The target was a bacterial rhodanese domain-containing protein. Its binding site comprised two short strand segments and the helices and loops beside them, and the binder was a nanobody of 118 residues.

Target sequence: MALKKNFTDLANEAKSRIREITPQEVAQKLNNRAAGWVLIDVRENDEFRAGHLPGARGIGRGVLEYHIADEVPDTETEIILYCRGGNRSALAADALREMGYTNVFSMSGGYREWTQDAARPVTTEGEPIQH

Starting nanobody sequence: QVQLVETGGGLVQAGGSLRLSCATSGFTISFDALGWYRQAPGKERELVASIGYSGYAYYADSVKGRFTISRDNAKNTISLEMNSLKPDDTAVYYCNIVYYPGPGYDNWGQGTQVTVSS

Co-folded model of the target and the binder:
Amino acid sequence: MALKKNFTDLANEAKSRIREITPQEVAQKLNNRAAGWVLIDVRENDEFRAGHLPGARGIGRGVLEYHIADEVPDTETEIILYCRGGNRSALAADALREMGYTNVFSMSGGYREWTQDAARPVTTEGEPIQH
Amino acid sequence: QVQLVETGGGLVQAGGSLRLSCATSGFTISFDALGWYRQAPGKERELVASIGYSGYAYYADSVKGRFTISRDNAKNTISLEMNSLKPDDTAVYYCNIVYYPGPGYDNWGQGTQVTVSS
């Protein structure tokens, strides 16, 4: 029996039922020094170390569900997830929604779209969660 | 406050077509997934199609291939193009945000009646 769904199919299904936020809106939150939200990079540790959004916590997609309750214990906290292109983070957002997080977004276009605008900040400071 | 206004329903013969429209206001819908639900007499409301910010759509098996959902983020609207209509599609159609599995959003519009005669 062939695959019923490939990765893109799963990600697109998640995108039909999750909330998404644009890089422009995330940049505005950083520029305005908005408080009370958590930014999570769900890429692999080497990707995080090579460059990530300021203030992002590195929590790889494969360990996110394991760590998230300790890292963000309040399920109403605004959480913005991103990956490289917006697919892994869409699946992650869907999983956190299933866990009971009520205010979760996936950043559309991911890190790739973020870095298309050279004015958008990037940092190498901080370490991802060691698992 | 979120306001949802459904239009485009009517009476149509089996095999016919209708296009539903939903105007939304009171929030920035460009971030939310949006959907069309329907409720036939004596039945529970069911999701028939949804569409996310990026334009990716889900369809219930009963309507796949016949219905097409679309959204216009600039106008805060979504649409449902319904083709090859069947009497079983007879229902009141509603639009709403798709927020699953979180708390239900219990602010529904009046809906628009679709009646498909045999």
């Amino acid at each position: 029996m062939a695959l019923k769904k490939n990765f893109t199919d799963l990600a697109n299904e998640a995108k039909s039922r999750i909330r998404e936020i644009t890089p422009q809106e995330v940049a505005q939150k950083l520029n305005n020094r908005a408080a009370g939200w958590v930014l999570i990079d769900v890429r692999e540790n080497d990707e995080f170390r090579a460059g990530h959004l300021p203030g992002a916590r590195g929590i790889g997609r494969g360990v996110l569900e394991y760590h998230i309750a300790d890292e963000v214990p309040d399920t109403e906290t605004e959480i913005i997830l991103y990956c490289r292109g917006g697919n892994r983070s869409a699946l992650a957002a869907d999983a956190l929604r299933e866990m009971g997080y009520t205010n979760v977004f996936s950043m559309s276009g991911g890190y790739r779209e973020w870095t298309q605008d050279a004015a958008r900040p990037v940092t190498t400071e901080g370490e991802p969660i060691q698992h | 406050q979120v306001q949802l206004v459904e239009t485009g329903g009517g009476l149509v013969q089996a095999g016919g077509s209708l296009r539903l429209s939903c105007a939304t206001s009171g929030f920035t819908i460009s971030f939310d997934a949006l959907g069309w639900y329907r409720q036939a007499p004596g039945k529970e409301r069911e999701l028939v199609a949804s569409i996310g910010y990026s334009g990716y759509a889900y369809y219930a098996d009963s309507v796949k291939g016949r219905f097409t959902i679309s959204r216009d983020n600039a106008k805060n609207t979504i649409s449902l193009e319904m083709n090859s209509l069947k009497p079983d599609d007879t229902a009141v159609y509603y639009c709403n945000i798709v927020y699953y599995p979180g708390p239900g959003y219990d602010n529904w519009g009046q809906g628009t009646q679709v009646t498909v005669s045999s």

The site included a largely polar stretch of the target from Asn12 to Glu25 and a second from Arg97 to Ser108. Residues are numbered sequentially along each chain, not by an antibody scheme. All structures and binding effects were computed, not measured, and may be mistaken.

## Ser50 to Tyr and Ala57 to Leu

In CDR2, Ser50 hydrogen-bonded to the backbone of target Ser16, which Ala57 only grazed. The binder bearing both substitutions was predicted to bind far worse than the starting design, which remained the current lead. It could not be placed reliably on the target; the larger side chains may have crowded a close approach.

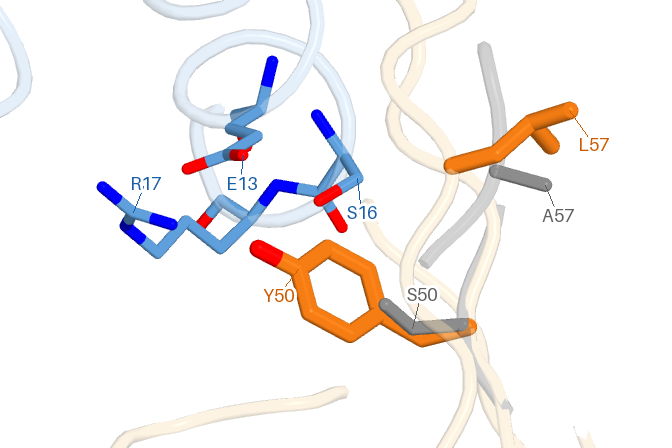
Ser50 to Tyr and Ala57 to Leu on the earlier pose, with old side chains gray, new ones orange, and target Glu13, Ser16 and Arg17 blue. Only one of the repeated predictions is pictured each time, with dashes for its possible hydrogen bonds; the text goes by what most predictions agree on, which may be fewer bonds.

## Pro101 to Tyr

Pro101, in CDR3, had no consistent contact with the target. In the prediction, the tyrosine variant bound far less strongly than the current lead. No dependable binding mode emerged, so contacts could not explain the loss.

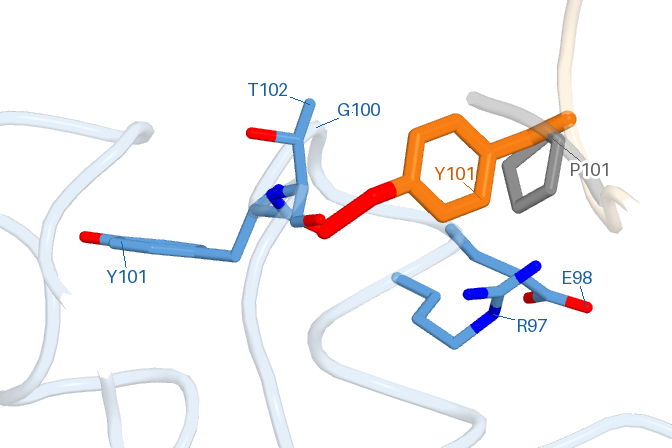
Pro101 to Tyr, with target Arg97, Glu98 and Thr102.

## Tyr53 to Trp and Pro101 to Ala

Tyr53 of CDR2 rested against target Glu20 and Thr22, while Pro101 lacked a regular partner. Predicted binding of this mutant was greatly diminished. Its position was uncertain, and the effects of a larger ring and a more flexible CDR3 could not be separated.

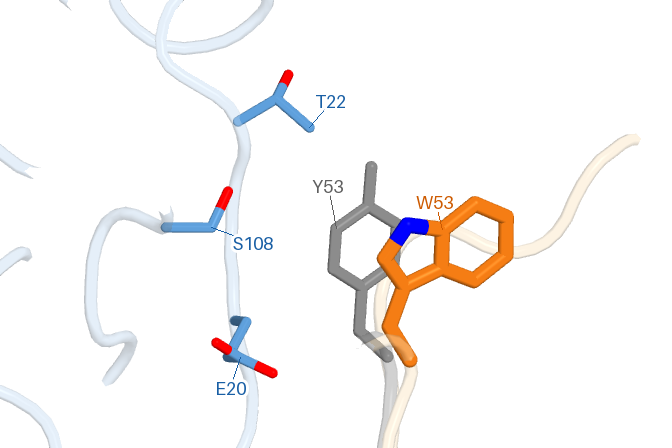
Tyr53 to Trp, with target Glu20, Thr22 and Ser108.

## Tyr53 to Thr and Tyr100 to Phe

Tyr53 lay against target Glu20 and Thr22, and Tyr100 of CDR3 against target Arg97. The doubly substituted binder was expected to bind about as well as the current lead and was not retained. Both new residues made only glancing contacts, and binder Ser54 lost its backbone hydrogen bond to target Glu20. Apparently neither the ring at 53 nor the hydroxyl at 100 was essential.

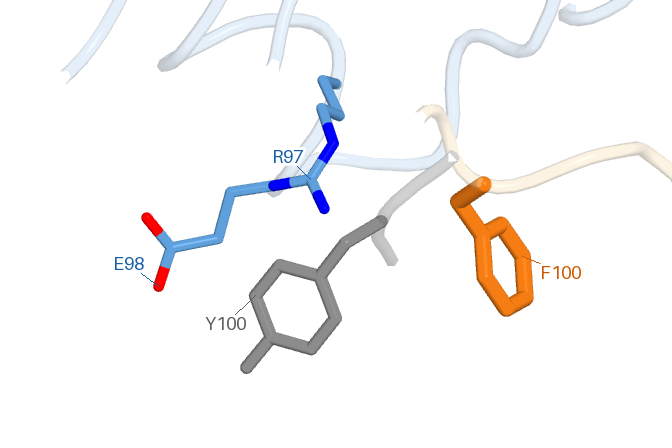
Tyr100 to Phe, with target Arg97 and Glu98.

## Gly52 to Glu and Tyr99 to Thr

Gly52 of CDR2 brushed target Lys15 and Ser16, and Tyr99 of CDR3 leaned on target Arg19 and Thr102. As modelled, the variant bound far less strongly than the current lead. It had no reliable placement; crowding at 52, lost packing at 99, or both could have been responsible.

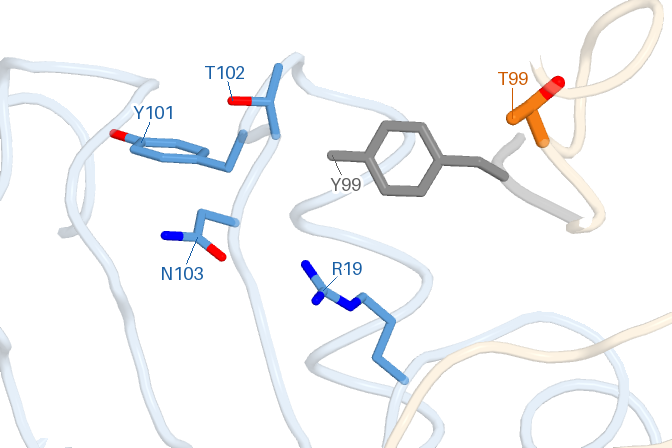
Tyr99 to Thr on the earlier pose, with target Arg19 and Tyr101 through Asn103.

## Tyr99 to Asn

This substitution removed the ring that met target Arg19 and Thr102. Predicted binding was roughly preserved, and the lead was unchanged. Asn99 only skimmed target Arg17 and Arg97, suggesting that aromatic packing here was dispensable in this background.

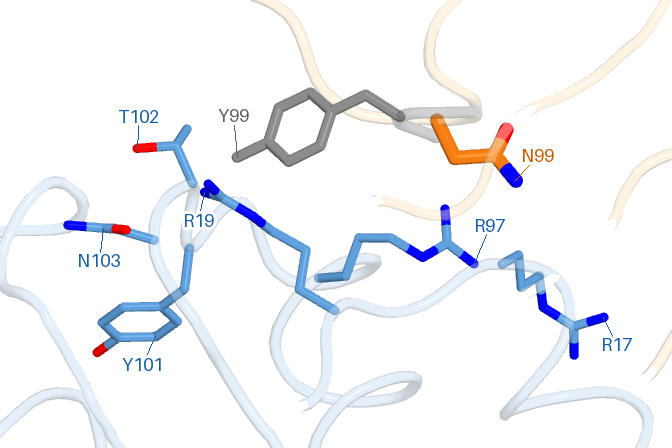
Tyr99 to Asn, with target Arg17, Arg19, Arg97 and Thr102.

## Asp32 to Asn and Pro101 to Arg

Asp32 of CDR1 formed a salt bridge with target Arg19, whereas Pro101 made no lasting contact. The binder carrying both changes was predicted to hold the target far worse than the current lead. No trustworthy complex resulted. Neutralizing the acid was a plausible cause, although this mutant alone could not establish it.

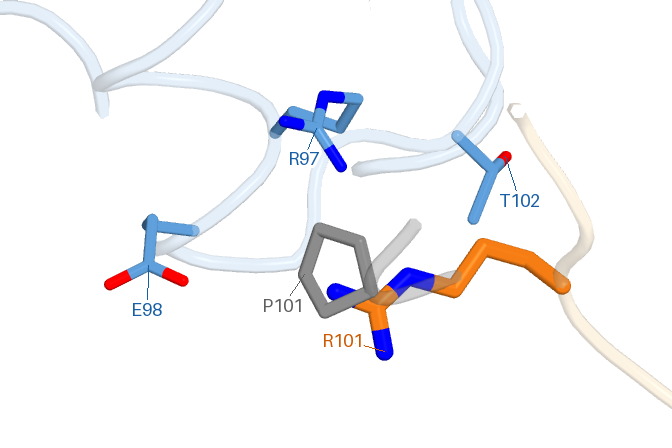
Pro101 to Arg on the earlier pose, with target Arg97, Glu98 and Thr102.

## Pro101 to Arg

The unengaged proline was again replaced by arginine, now with Asp32 intact. The variant was computed to bind far more strongly and became the current lead. Arg101 packed against target Arg19 despite their like charges. Arginines can stack their flat guanidinium groups, and binder Asp32 may have offset the repulsion. The comparison also implicated Asp32 to Asn in the preceding loss.

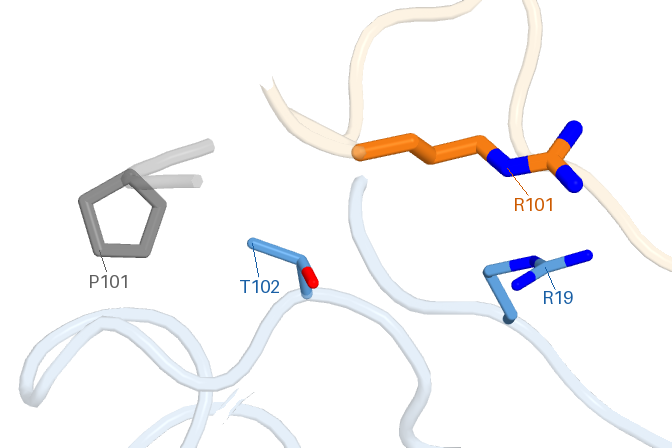
Pro101 to Arg, with the old binder on the new pose and target Arg19 and Thr102.

## Asp32 to Glu

The acid paired with target Arg19 was lengthened by one methylene group. Modelled binding was essentially preserved, and the lead kept aspartate. Glu32 maintained the salt bridge and added packing against the same arginine, suggesting that charge mattered more than length.

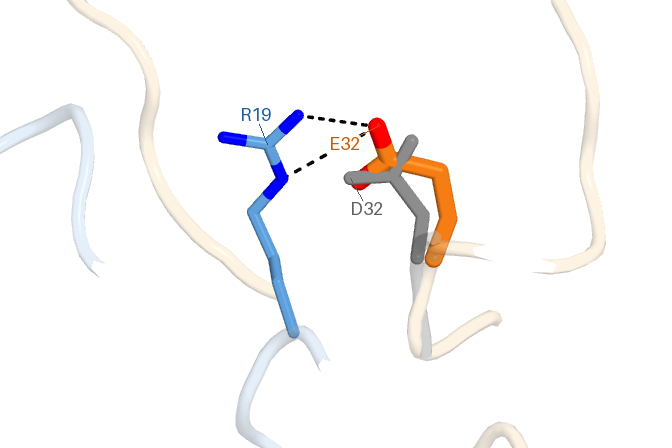
Asp32 to Glu, with target Arg19.

## Tyr58 to Leu

Tyr58 of CDR2 made marginal contact with target Ser16. The leucine-bearing binder was predicted to bind about as well as the current lead and was not adopted. Leu58 settled against target Glu13, where a nonpolar side chain probably had little to gain.

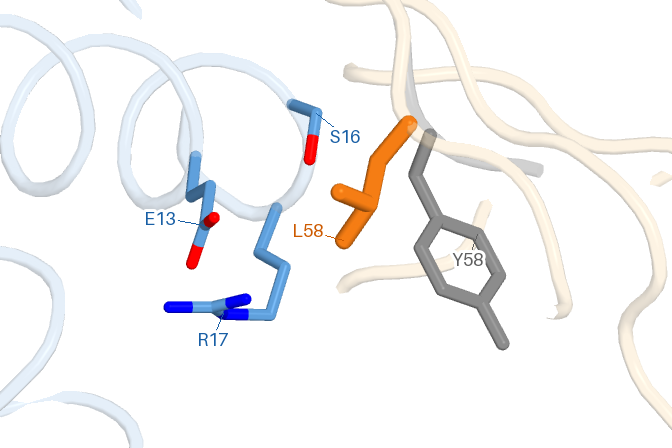
Tyr58 to Leu, with target Glu13, Ser16 and Arg17.

## Arg101 to Leu

Arg101 had lain alongside target Arg19. In the prediction, the leucine variant bound far less strongly than the current lead. Leu101 scarcely reached target Thr102, and the backbone hydrogen bond from binder Ser54 to target Glu20 disappeared. A shorter aliphatic chain seemed unable to replace the arginine pairing.

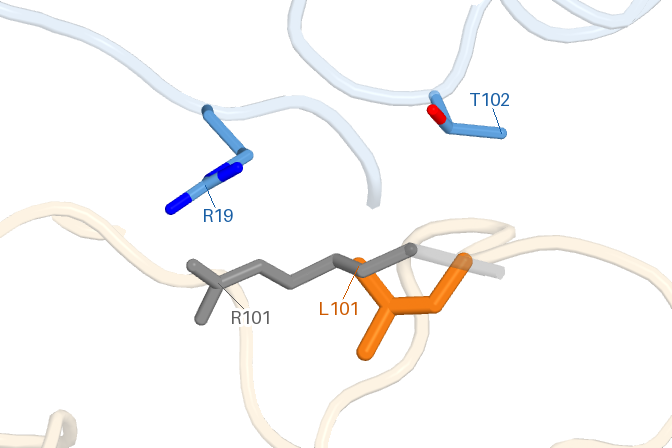
Arg101 to Leu, with target Arg19 and Thr102.

## Tyr53 to Pro

Proline replaced the CDR2 tyrosine that covered target Glu20 and Thr22. Predicted binding was enhanced, and this mutant, which retained Arg101, became the current lead. Pro53 fitted against target Arg19 and Glu20. Its compact ring may have steadied the loop while supplying packing that threonine had not.

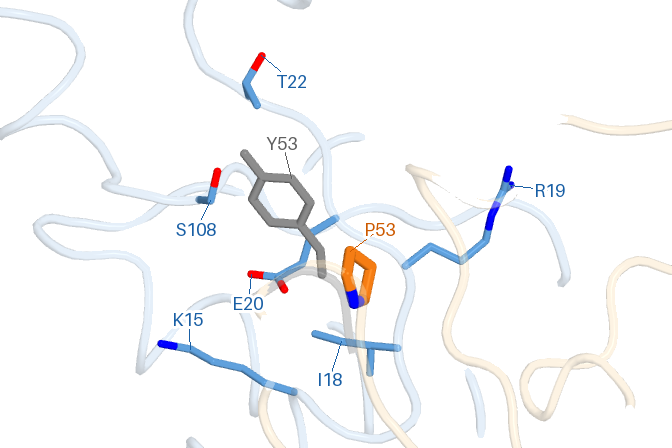
Tyr53 to Pro, with target Arg19, Glu20 and Thr22.

## Arg101 to Trp

The arginine beside target Arg19 was exchanged for a large aromatic residue. This binder was expected to bind far worse than the current lead. Trp101 merely grazed target Arg97. Although binder Tyr100 gained contact with target Glu98, binder Tyr99 lost its packing against target Thr102 and its hydrogen bonds to the backbone of target Tyr101 and Val104, suggesting that CDR3 had shifted.

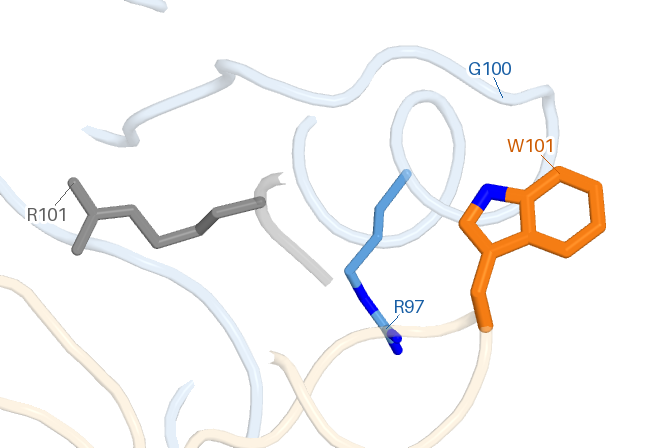
Arg101 to Trp, with the old binder on the new pose and target Arg97 and Gly100.

## Gly52 to His and Ser54 to Asn

Gly52 lightly touched target Lys15 and Ser16, while Ser54 bonded to target Glu20 through both backbone and side chain. The variant was computed to bind far less strongly than the current lead. Its placement was unresolved, leaving added bulk at 52 and disrupted hydrogen bonds at 54 as possible causes.

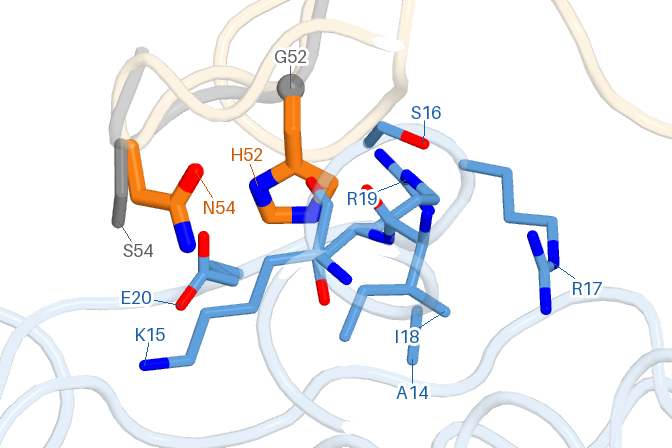
Gly52 to His and Ser54 to Asn on the earlier pose, with target Ala14 through Glu20.

## Arg101 to Asp

This substitution reversed the charge adjoining target Arg19. Predicted binding was greatly diminished. Asp101 found no stable partner, binder Tyr99 lost its hydrogen bond to the backbone of target Val104, and binder Tyr100 left target Thr102. Aspartate was probably too short to exploit its complementary charge.

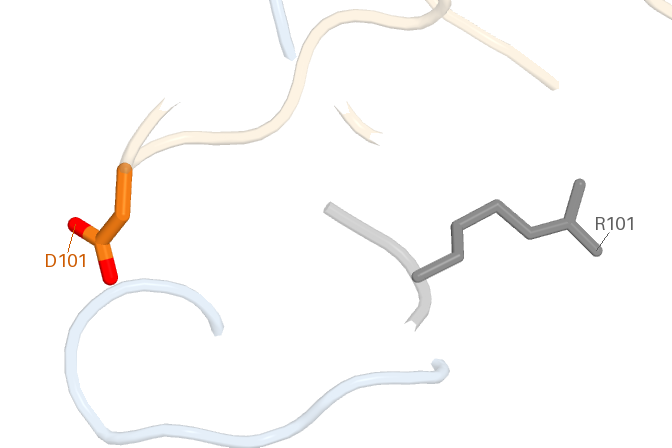
Arg101 to Asp, with the old binder on the new pose and no target residue near enough to draw.

## Phe31 to Tyr and Asp32 to Glu

Phe31 of CDR1 shared a backbone-to-backbone hydrogen bond with target Glu20 and contacted target Ile21, Glu25 and Phe105; Asp32 paired with target Arg19. The binder bearing both substitutions was predicted to bind better and became the current lead.

Tyr31 kept the backbone bond and the packing against target Glu25 and Phe105, and added a hydrogen bond to that glutamate. Glu32 both bridged to and lay against target Arg19, while binder Arg101 gained a hydrogen bond to the backbone of target Thr102. Since Asp32 to Glu had been neutral in an earlier lead, the new hydroxyl was a plausible contributor, but it was never tested alone.

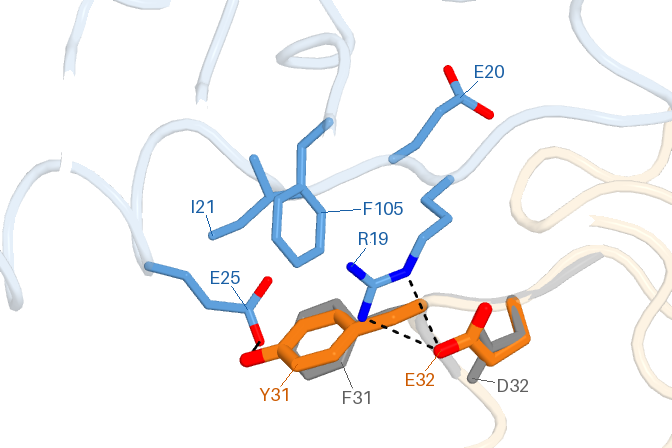
Phe31 to Tyr and Asp32 to Glu, with target Arg19, Glu20, Glu25 and Phe105.

## Ser30 to Gly

Ser30 of CDR1 was in faint contact with target Glu20. As modelled, the variant bound about as strongly as the current lead, which was kept. Gly30 made the same faint contact, so the serine side chain probably contributed little.

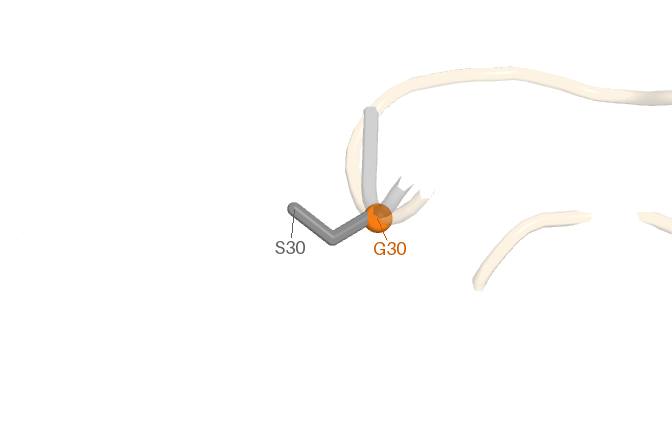
Ser30 to Gly, with no target residue near enough to draw.

## Gly52 to Ser

A small side chain was added where Gly52 skirted target Lys15 and Ser16. Predicted binding was diminished. Ser52 pressed against target Lys15, and binder Ala33 and Tyr56 gained contacts with target Ser16 and Glu13, respectively. However, the binder lost the Ser50 hydrogen bond to target Ser16, the Pro53 packing against target Arg19 and the Ser54 backbone bond to target Glu20. Even serine appeared to displace CDR2, consistent with the losses in both double mutants carrying larger residues here.

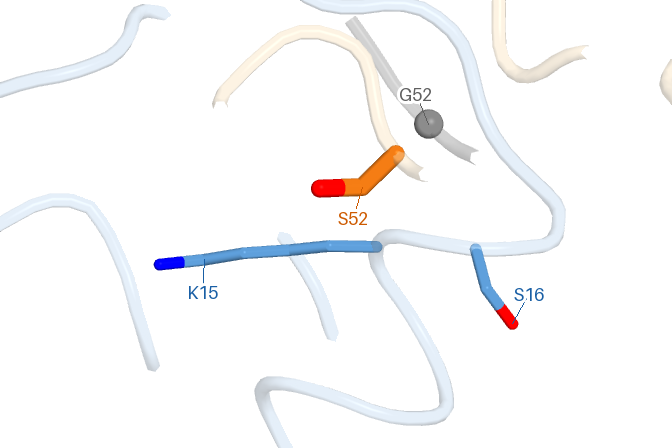
Gly52 to Ser, with target Lys15 and Ser16.

## The resulting design and the target's preferences

The best design carried Phe31 to Tyr, Asp32 to Glu, Tyr53 to Pro and Pro101 to Arg. It was predicted to bind far better than the starting nanobody, with a confidently modelled interface.

Final nanobody sequence: QVQLVETGGGLVQAGGSLRLSCATSGFTISYEALGWYRQAPGKERELVASIGPSGYAYYADSVKGRFTISRDNAKNTISLEMNSLKPDDTAVYYCNIVYYRGPGYDNWGQGTQVTVSS

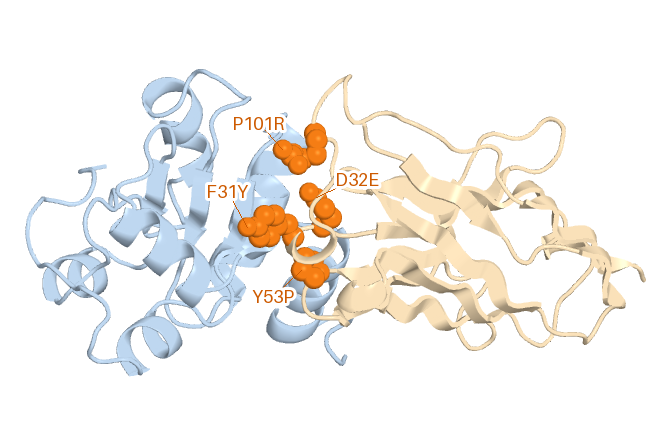
The final complex, with the target pale blue, the binder pale orange and side chains differing from the start as orange spheres.

The predictions favored a binder that surrounded target Arg19 with an acid of either length at position 32, proline at 53 and arginine at 101. They also favored, alongside Glu32, a tyrosine at 31 that hydrogen-bonded to target Glu25 and to the backbone of target Glu20. In CDR2, the preferred arrangement kept glycine at 52 between serines at 50 and 54, which bonded to target Ser16 and Glu20. Binder Tyr99 ultimately bonded to the backbone of target Tyr101, Asn103 and Val104, although asparagine had been tolerated earlier, as had the substitutions tried at 30, 58 and 100.

The predictions argued against neutralizing position 32, adding bulk at or around 52, or placing tyrosine, leucine, tryptophan or aspartate at 101. At that position, reach and shape appeared to count for more than opposite charge.